# Side-chain swaps in a minibinder for a WYL domain-containing protein

The target was a WYL domain-containing protein from the Parcubacteria group.

Target sequence: MNNEQILIEAIDNRRLVNFSYENQPIRRAAPHAIYISTAGNKNLDAYQFDGYSQSGNLPDWRNFLLDKIQSLEISTENFEIARGYKSHSPKYNRSIHKI

Starting minibinder: MEKVIELIEKKPSEIPGRTSDRLTDLVFAYQAASRRGDTAAARRYERQAMRILRRFQRRNRRRIRRQLRAARRAGLGPGSPEVQRLEAALQ

The two are predicted to dock like this:
């Protein structure tokens, strides 16, 4: 399965995911929305709980390019919709799949 | 407004979620005001977004400089991957 299909499953079942981004150490996050950005790229908005972060400001929202996500695995852990998720935001006008 | 859009589209941006949300709202408000021809409103939204952007950039540079000082105090040299990453982030 490709990243998009795995993330759709994780979103539907409210499962956390583990993944590497751009060969960096593993991140653990709650995927909420897959969408086409203004720039035309497939993005994931996820609430990251721990793992690698340049800023170290976790937990917090992060956005990722789908094609840079590596070693993506669905966790057995579930999540509740994270605080601050704005499902009606215009940035999701071209959603592929979202909560 | 172009600089604001570049910042919120950078991946992964590492911008705090609340800051990213505020900038996103201002970008869309700016675009809506521009479409209706309300140049005064568009300028106000742009000024608000630029103030937030400049504040974030200042705080971010301060954080990076602290991390760089800490790495150098711990003995990491200019060839280390961490020091190189931090120096690049200041540019």
């Amino acid at each position: 399965m490709n990243n998009e299909q795995i993330l759709i499953e994780a979103i539907d079942n409210r499962r956390l995911v583990n993944f590497s981004y751009e060969n960096q150490p593993i991140r653990r996050a709650a995927p909420h929305a897959i969408y086409i950005s203004t720039a035309g790229n497939k993005n994931l908005d996820a609430y990251q709980f721990d793992g690698y972060s340049q800023s170290g400001n976790l937990p917090d929202w992060r956005n990722f390019l789908l094609d840079k996500i590596q070693s993506l695995e669905i966790s057995t852990e579930n999540f509740e919709i994270a605080r601050g998720y704005k499902s009606h935001s215009p940035k999701y006008n071209r959603s592929i799949h979202k909560i | 407004m172009e600089k604001v859009i570049e910042l919120i589209e950078k991946k992964p941006s590492e911008i705090p979620g609340r800051t990213s949300d505020r900038l996103t709202d201002l970008v869309f408000a700016y675009q809506a005001a521009s479409r209706r021809g309300d140049t005064a409103a568009a300028r106000r939204y742009e000024r608000q977004a630029m103030r937030i952007l400049r504040r974030f950039q200042r705080r971010n540079r301060r954080r990076i400089r602290r991390q760089l000082r800490a790495a150098r105090r711990a003995g990491l040299g200019p060839g280390s991957p961490e020091v190189q990453r931090l120096e690049a982030a200041l540019q």

All structures were computer-generated, and the effects on binding were predicted from those models, not measured.

## 1. I8P

Binder I8, in helix 1, only grazed target N63. One would expect the I8P variant to bind more weakly than the parent sequence (the best design so far), so it was dropped. No reliable pose emerged. Proline lacks the amide hydrogen a helix needs and may have distorted helix 1.

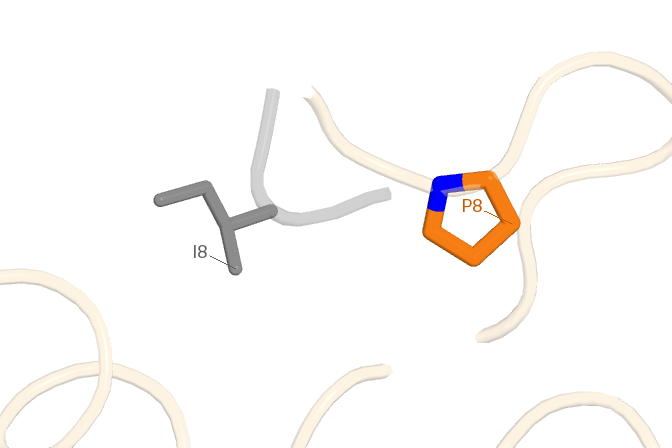
I8P laid onto the parent's pose, with the old side chain gray, the new one orange and no target residue (blue in other close-ups) near enough to draw. These views use one predicted model apiece and draw its polar contacts as dashes; the text counts only contacts that most of the models share.

## 2. F28Y

Binder F28, in helix 2, lay against target P90 and K91. Compared with the parent, F28Y showed essentially no change in predicted affinity and was not kept. Tyrosine preserved the packing and hydrogen-bonded to the P90 backbone, while binder T24 lost touch with K91. Either aromatic ring seemed to serve.

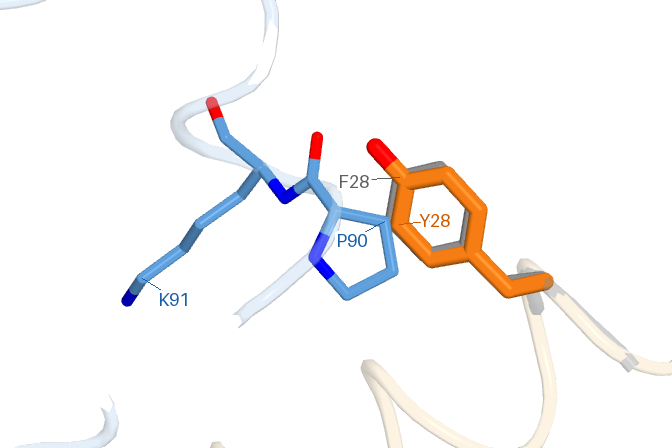
F28Y beside target P90 and K91.

## 3. E14R+Q67P

Binder E14, in the first loop, formed salt bridges with target R27 and R62 and hydrogen bonds along S53, Q54 and S55. Binder Q67, in helix 3, brushed target Q54. The model said E14R+Q67P greatly weakened the interface, and the parent stayed. The variant could not be placed with confidence. Charge reversal beside the target's arginines was a likely cause, but so was proline in a helix.

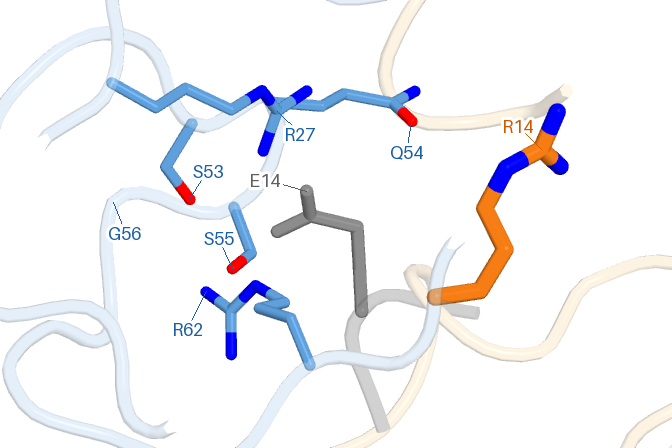
E14R laid onto the parent's pose, near target R27, R62 and S53 to G56.

## 4. K10P+E14R+A89V

Here the swap at E14, the partner of target R27 and R62, came with others at binder K10 (helix 1, no consistent target contact) and A89 (helix 4, just reaching target Q54). This variant would be expected to bind far more weakly than the parent and was discarded. Again there was no convincing pose. Repulsion at position 14 remained plausible, but another helical proline confounded the test.

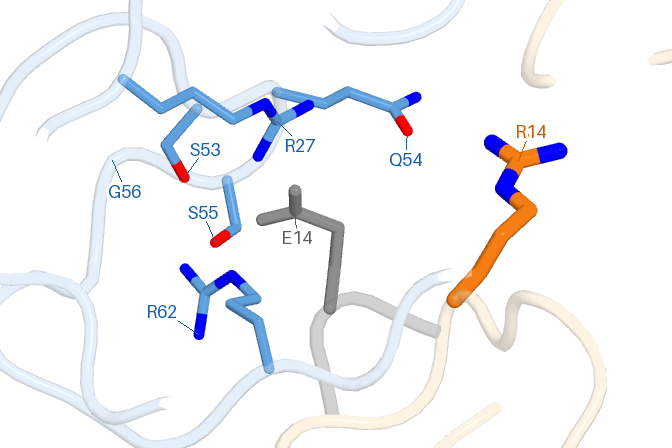
E14R from this variant on the parent's pose, with target R27, R62 and S53 to G56.

## 5. S20R+Q67K

Binder S20, in helix 2, had no lasting target contact, and Q67 only skimmed target Q54. Relative to the parent, S20R+Q67K showed a large gain in predicted affinity and became the new parent sequence.

R20 formed a salt bridge with target D45 and rested on N63, though it also approached the like charge of K91. K67 hydrogen-bonded to the backbone of target S53 and Q54. Longer reach may have helped, but neither swap could be credited alone.

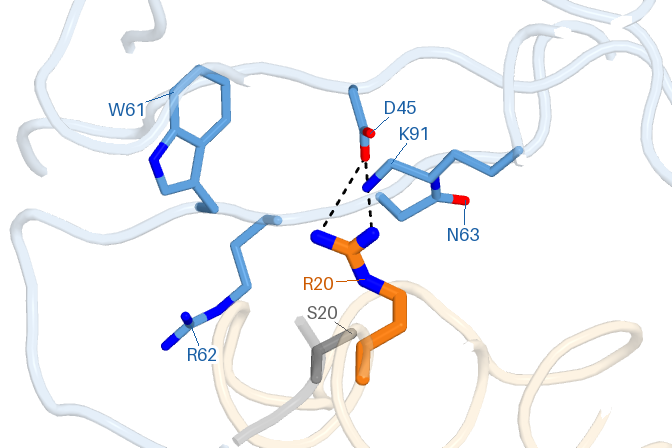
S20R among target D45, W61, R62, N63 and K91.

## 6. S13F+G17N+F28K

Binder S13, in the loop, nestled against target Y21 and F64 and shared a backbone hydrogen bond with N63. Binder G17, in helix 2, bonded backbone to backbone with target W61, and F28 covered target P90 and K91. In the model, the swaps severely weakened the interface, so none was kept.

No dependable pose was found. Bulk at 13 or 17 could have blocked the close backbone approach, and lysine at 28 could have repelled target K91.

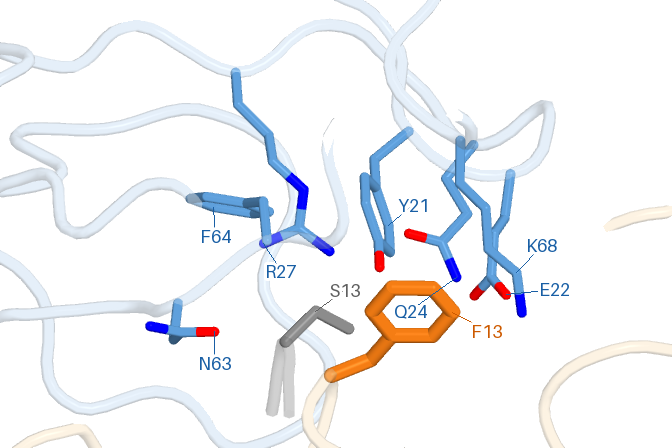
S13F laid onto the parent's pose, near target Y21, R27, N63 and F64.

## 7. I8N

Binder I8 made no persistent target contact in this parent. One would expect I8N to bind much more weakly, and it was set aside. Backbone hydrogen bonds actually appeared, from binder N8 to target N63 and from binder S13 to target R62, so the contacts did not explain the loss. With proline also unfavorable here, I suspected that isoleucine supported the binder's own fold.

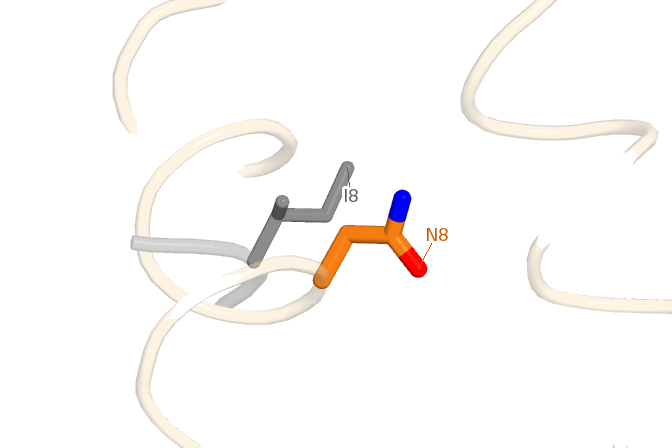
I8N, with no target residue close enough to draw.

## 8. E9W

Binder E9, in helix 1, hydrogen-bonded to target S37 and leaned on A39. The binder carrying E9W showed a large loss of predicted affinity, leaving the parent in place. Its pose was unresolved. The bulky indole probably fitted poorly in this polar site and could not replace the carboxylate as a hydrogen-bond acceptor.

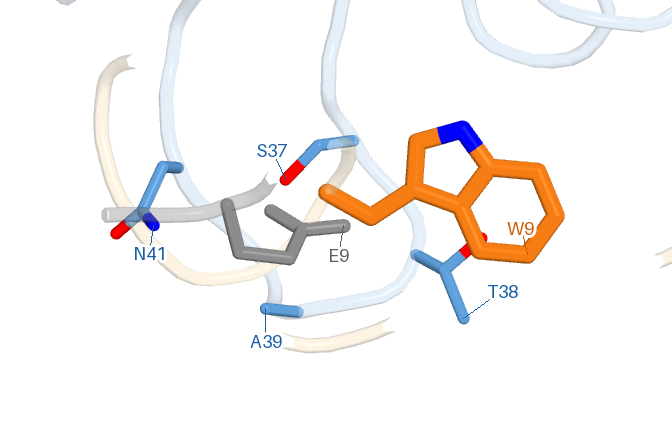
E9W laid onto the parent's pose, by target S37, T38, A39 and N41.

## 9. P12G

Binder P12, in the loop, sat against target N63 and L65. The model said P12G greatly strengthened the interface, and this variant became the parent.

G12 made a backbone-to-backbone hydrogen bond with target N63. Binder I5 settled onto target T38 and A39, and binder E9 traded its A39 contact for a hydrogen bond to N41. The binder's G17 and D21 lost their bonds to target W61 and K91, respectively. Glycine's flexibility and free amide probably let the loop fit the target strand better.

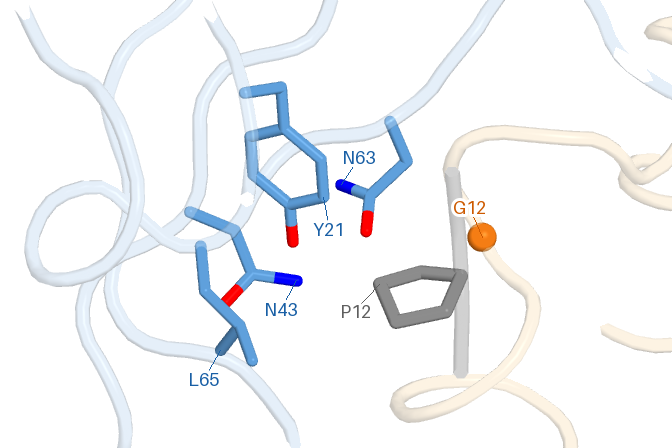
P12G near target Y21, N43, N63 and L65.

## 10. E9D+N60F+R85W

Binder E9 hydrogen-bonded to target S37 and N41, binder N60 (helix 3) hardly reached target Q54 and S55, and binder R85 (helix 4) rested on target P25. One would expect E9D+N60F+R85W to bind more tightly than the parent, and all three swaps were carried forward.

D9 added a hydrogen bond to target N43, and F60 lay across target Q54 and S55. W85 spread over target Q24, P25 and Y52, with hydrogen bonds to the N23 backbone and, through its own backbone, to Q54. Binder K67 lost its hydrogen bonds. Better polar fit and broader aromatic packing may both have contributed.

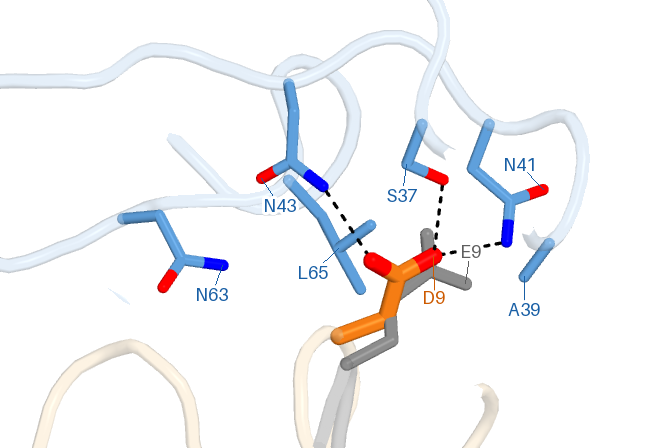
E9D beside target S37, N41, N43 and L65.

## 11. I5Y+D9E+F60L

Binder I5, in helix 1, contacted target T38 and A39, D9 hydrogen-bonded to target S37, N41 and N43, and F60 covered target Q54 and S55. Against the parent, I5Y+D9E+F60L showed a loss of predicted affinity and was dropped.

Y5 no longer reached A39 and E9 missed N43, while L60 kept the same partners. The backbone hydrogen bonds from binder I8 to target N63 and binder W85 to target Q54 also went. A poorer fit of helix 1 was plausible, though no swap was isolated.

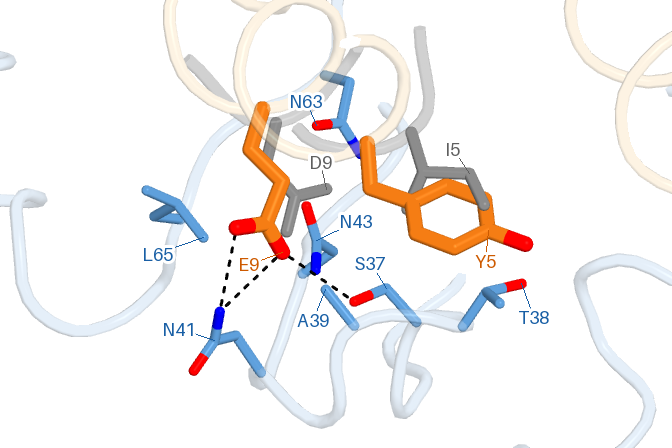
D9E and I5Y near target S37, T38, A39, N41 and N43.

## 12. P16H

Binder P16, in the loop, made only glancing contact with target D60, W61 and R62. The model said P16H left the interface about as strong, so the parent was retained. Histidine reached target S55 and N57, and binder E14 regained its salt bridge with target R62, but these contacts apparently added little.

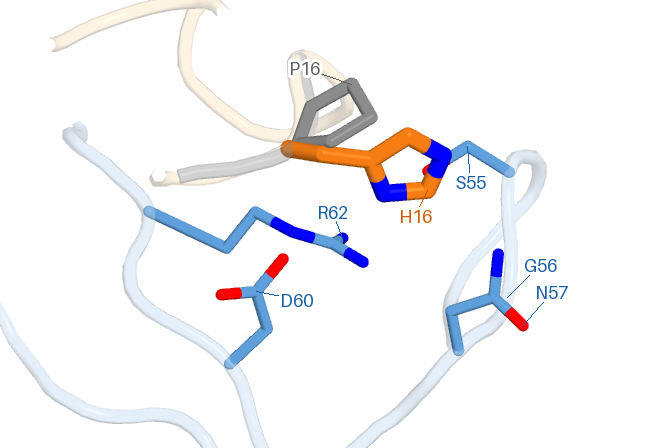
P16H near target S55, N57, D60 and R62.

## 13. R20M

Binder R20 paired with target D45 while lying close to target K91. One would expect R20M to bind about as tightly as the parent, and it was not adopted. Methionine only brushed target N63 and K91. The salt bridge was thus dispensable in this background, perhaps because repulsion from K91 had offset it.

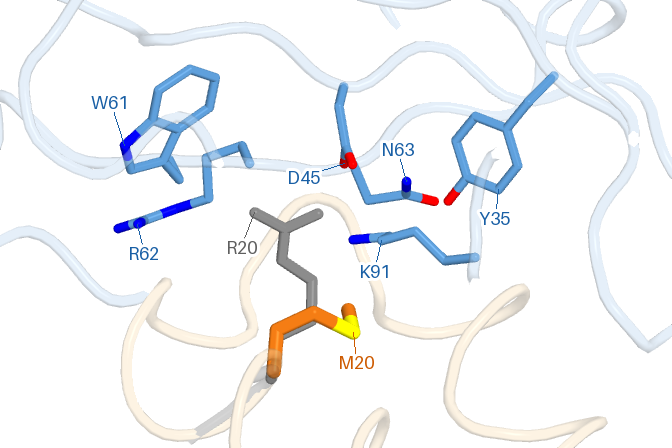
R20M near target D45, N63 and K91.

## 14. D9E+A89V

Binder D9 hydrogen-bonded to target S37, N41 and N43, while A89 lightly touched target Q54. The binder carrying D9E+A89V showed lower predicted affinity than the parent, which stayed.

E9 kept those hydrogen bonds, and V89 remained marginal. However, binder I8 lost its bond to target N63, and binder W85 lost its bonds to target N23 and Q54. The longer acid may have nudged the binder out of position, as suspected in variant 11, but valine could also have disturbed helix 4.

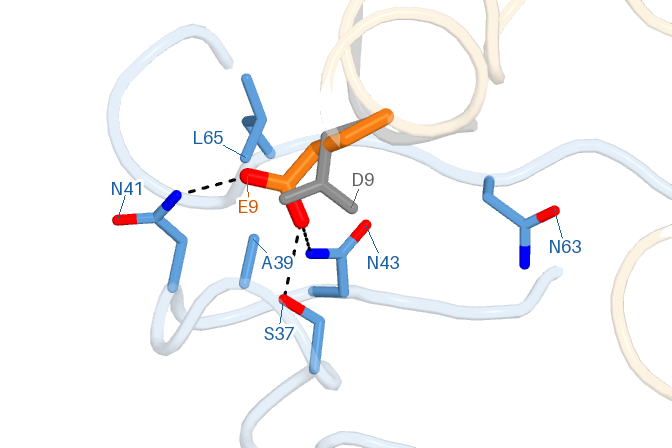
D9E beside target S37, N41, N43 and L65.

## 15. G12P+F60N+K67Q

These swaps restored starting residues. Binder G12 had been bonded to the backbone of target N63, F60 lay on target Q54 and S55, and K67 on Q54. The model said the reversions sharply weakened the interface, and they were discarded. No trustworthy pose remained. Given variant 9, proline at 12 was the leading suspect, though the other swaps may have contributed.

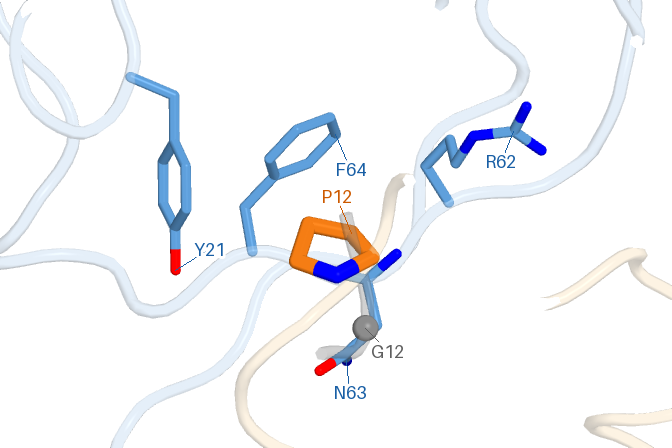
G12P laid onto the parent's pose, near target Y21, R62, N63 and F64.

## 16. P16D+V27S

Binder P16 skirted target D60, W61 and R62, and V27, in helix 2, scarcely met target T38. One would expect P16D+V27S to bind about as tightly as the parent, which was kept. D16 stayed just as peripheral and S27 had no regular target contact, suggesting that both positions were tolerant.

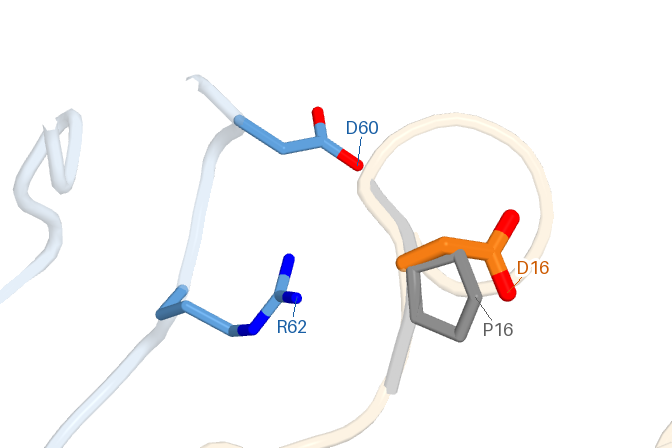
P16D near target D60 and R62.

## The final design

The best design was variant 10, carrying E9D+P12G+S20R+N60F+Q67K+R85W. It had a confidently modelled interface and was predicted to bind far better than the start.

Final sequence: MEKVIELIDKKGSEIPGRTRDRLTDLVFAYQAASRRGDTAAARRYERQAMRILRRFQRRFRRRIRRKLRAARRAGLGPGSPEVQWLEAALQ

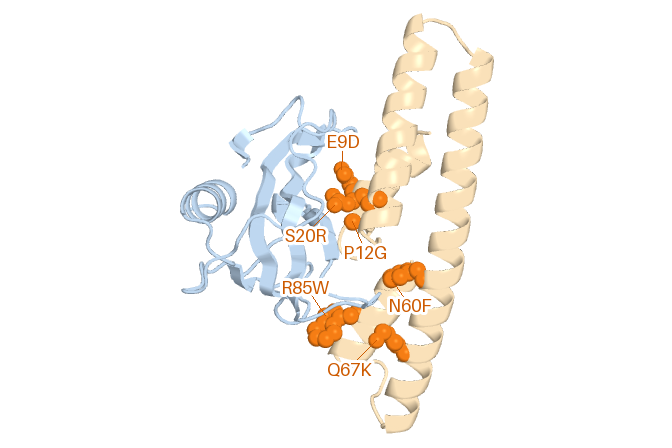
The final complex, with the target pale blue, the binder pale orange and the side chains that differ from the start as orange spheres.

## What this target wants

The predictions favored a binder loop lying close to the target strand around N63. Glycine at binder position 12 was the clearest single gain. They also favored keeping small residues at 13 and 17, and glutamate at 14 facing target R27 and S53 to S55, although those positions were changed only alongside others.

In helix 1, the models preferred isoleucine at 8 and an acid at 9, probably aspartate, for target S37, N41 and N43. Aromatic rings suited binder position 28 against target P90 and K91 and, with less certainty, 60 against Q54 and S55 and 85 against Q24, P25 and Y52. Binder position 16 was permissive, and 20 accepted arginine or methionine.

The predictions argued against proline in the helices or at 12, asparagine at 8, tryptophan at 9 and, tentatively, positive charge at 14. Extra hydrogen bonds or salt bridges alone did not reliably improve predicted binding.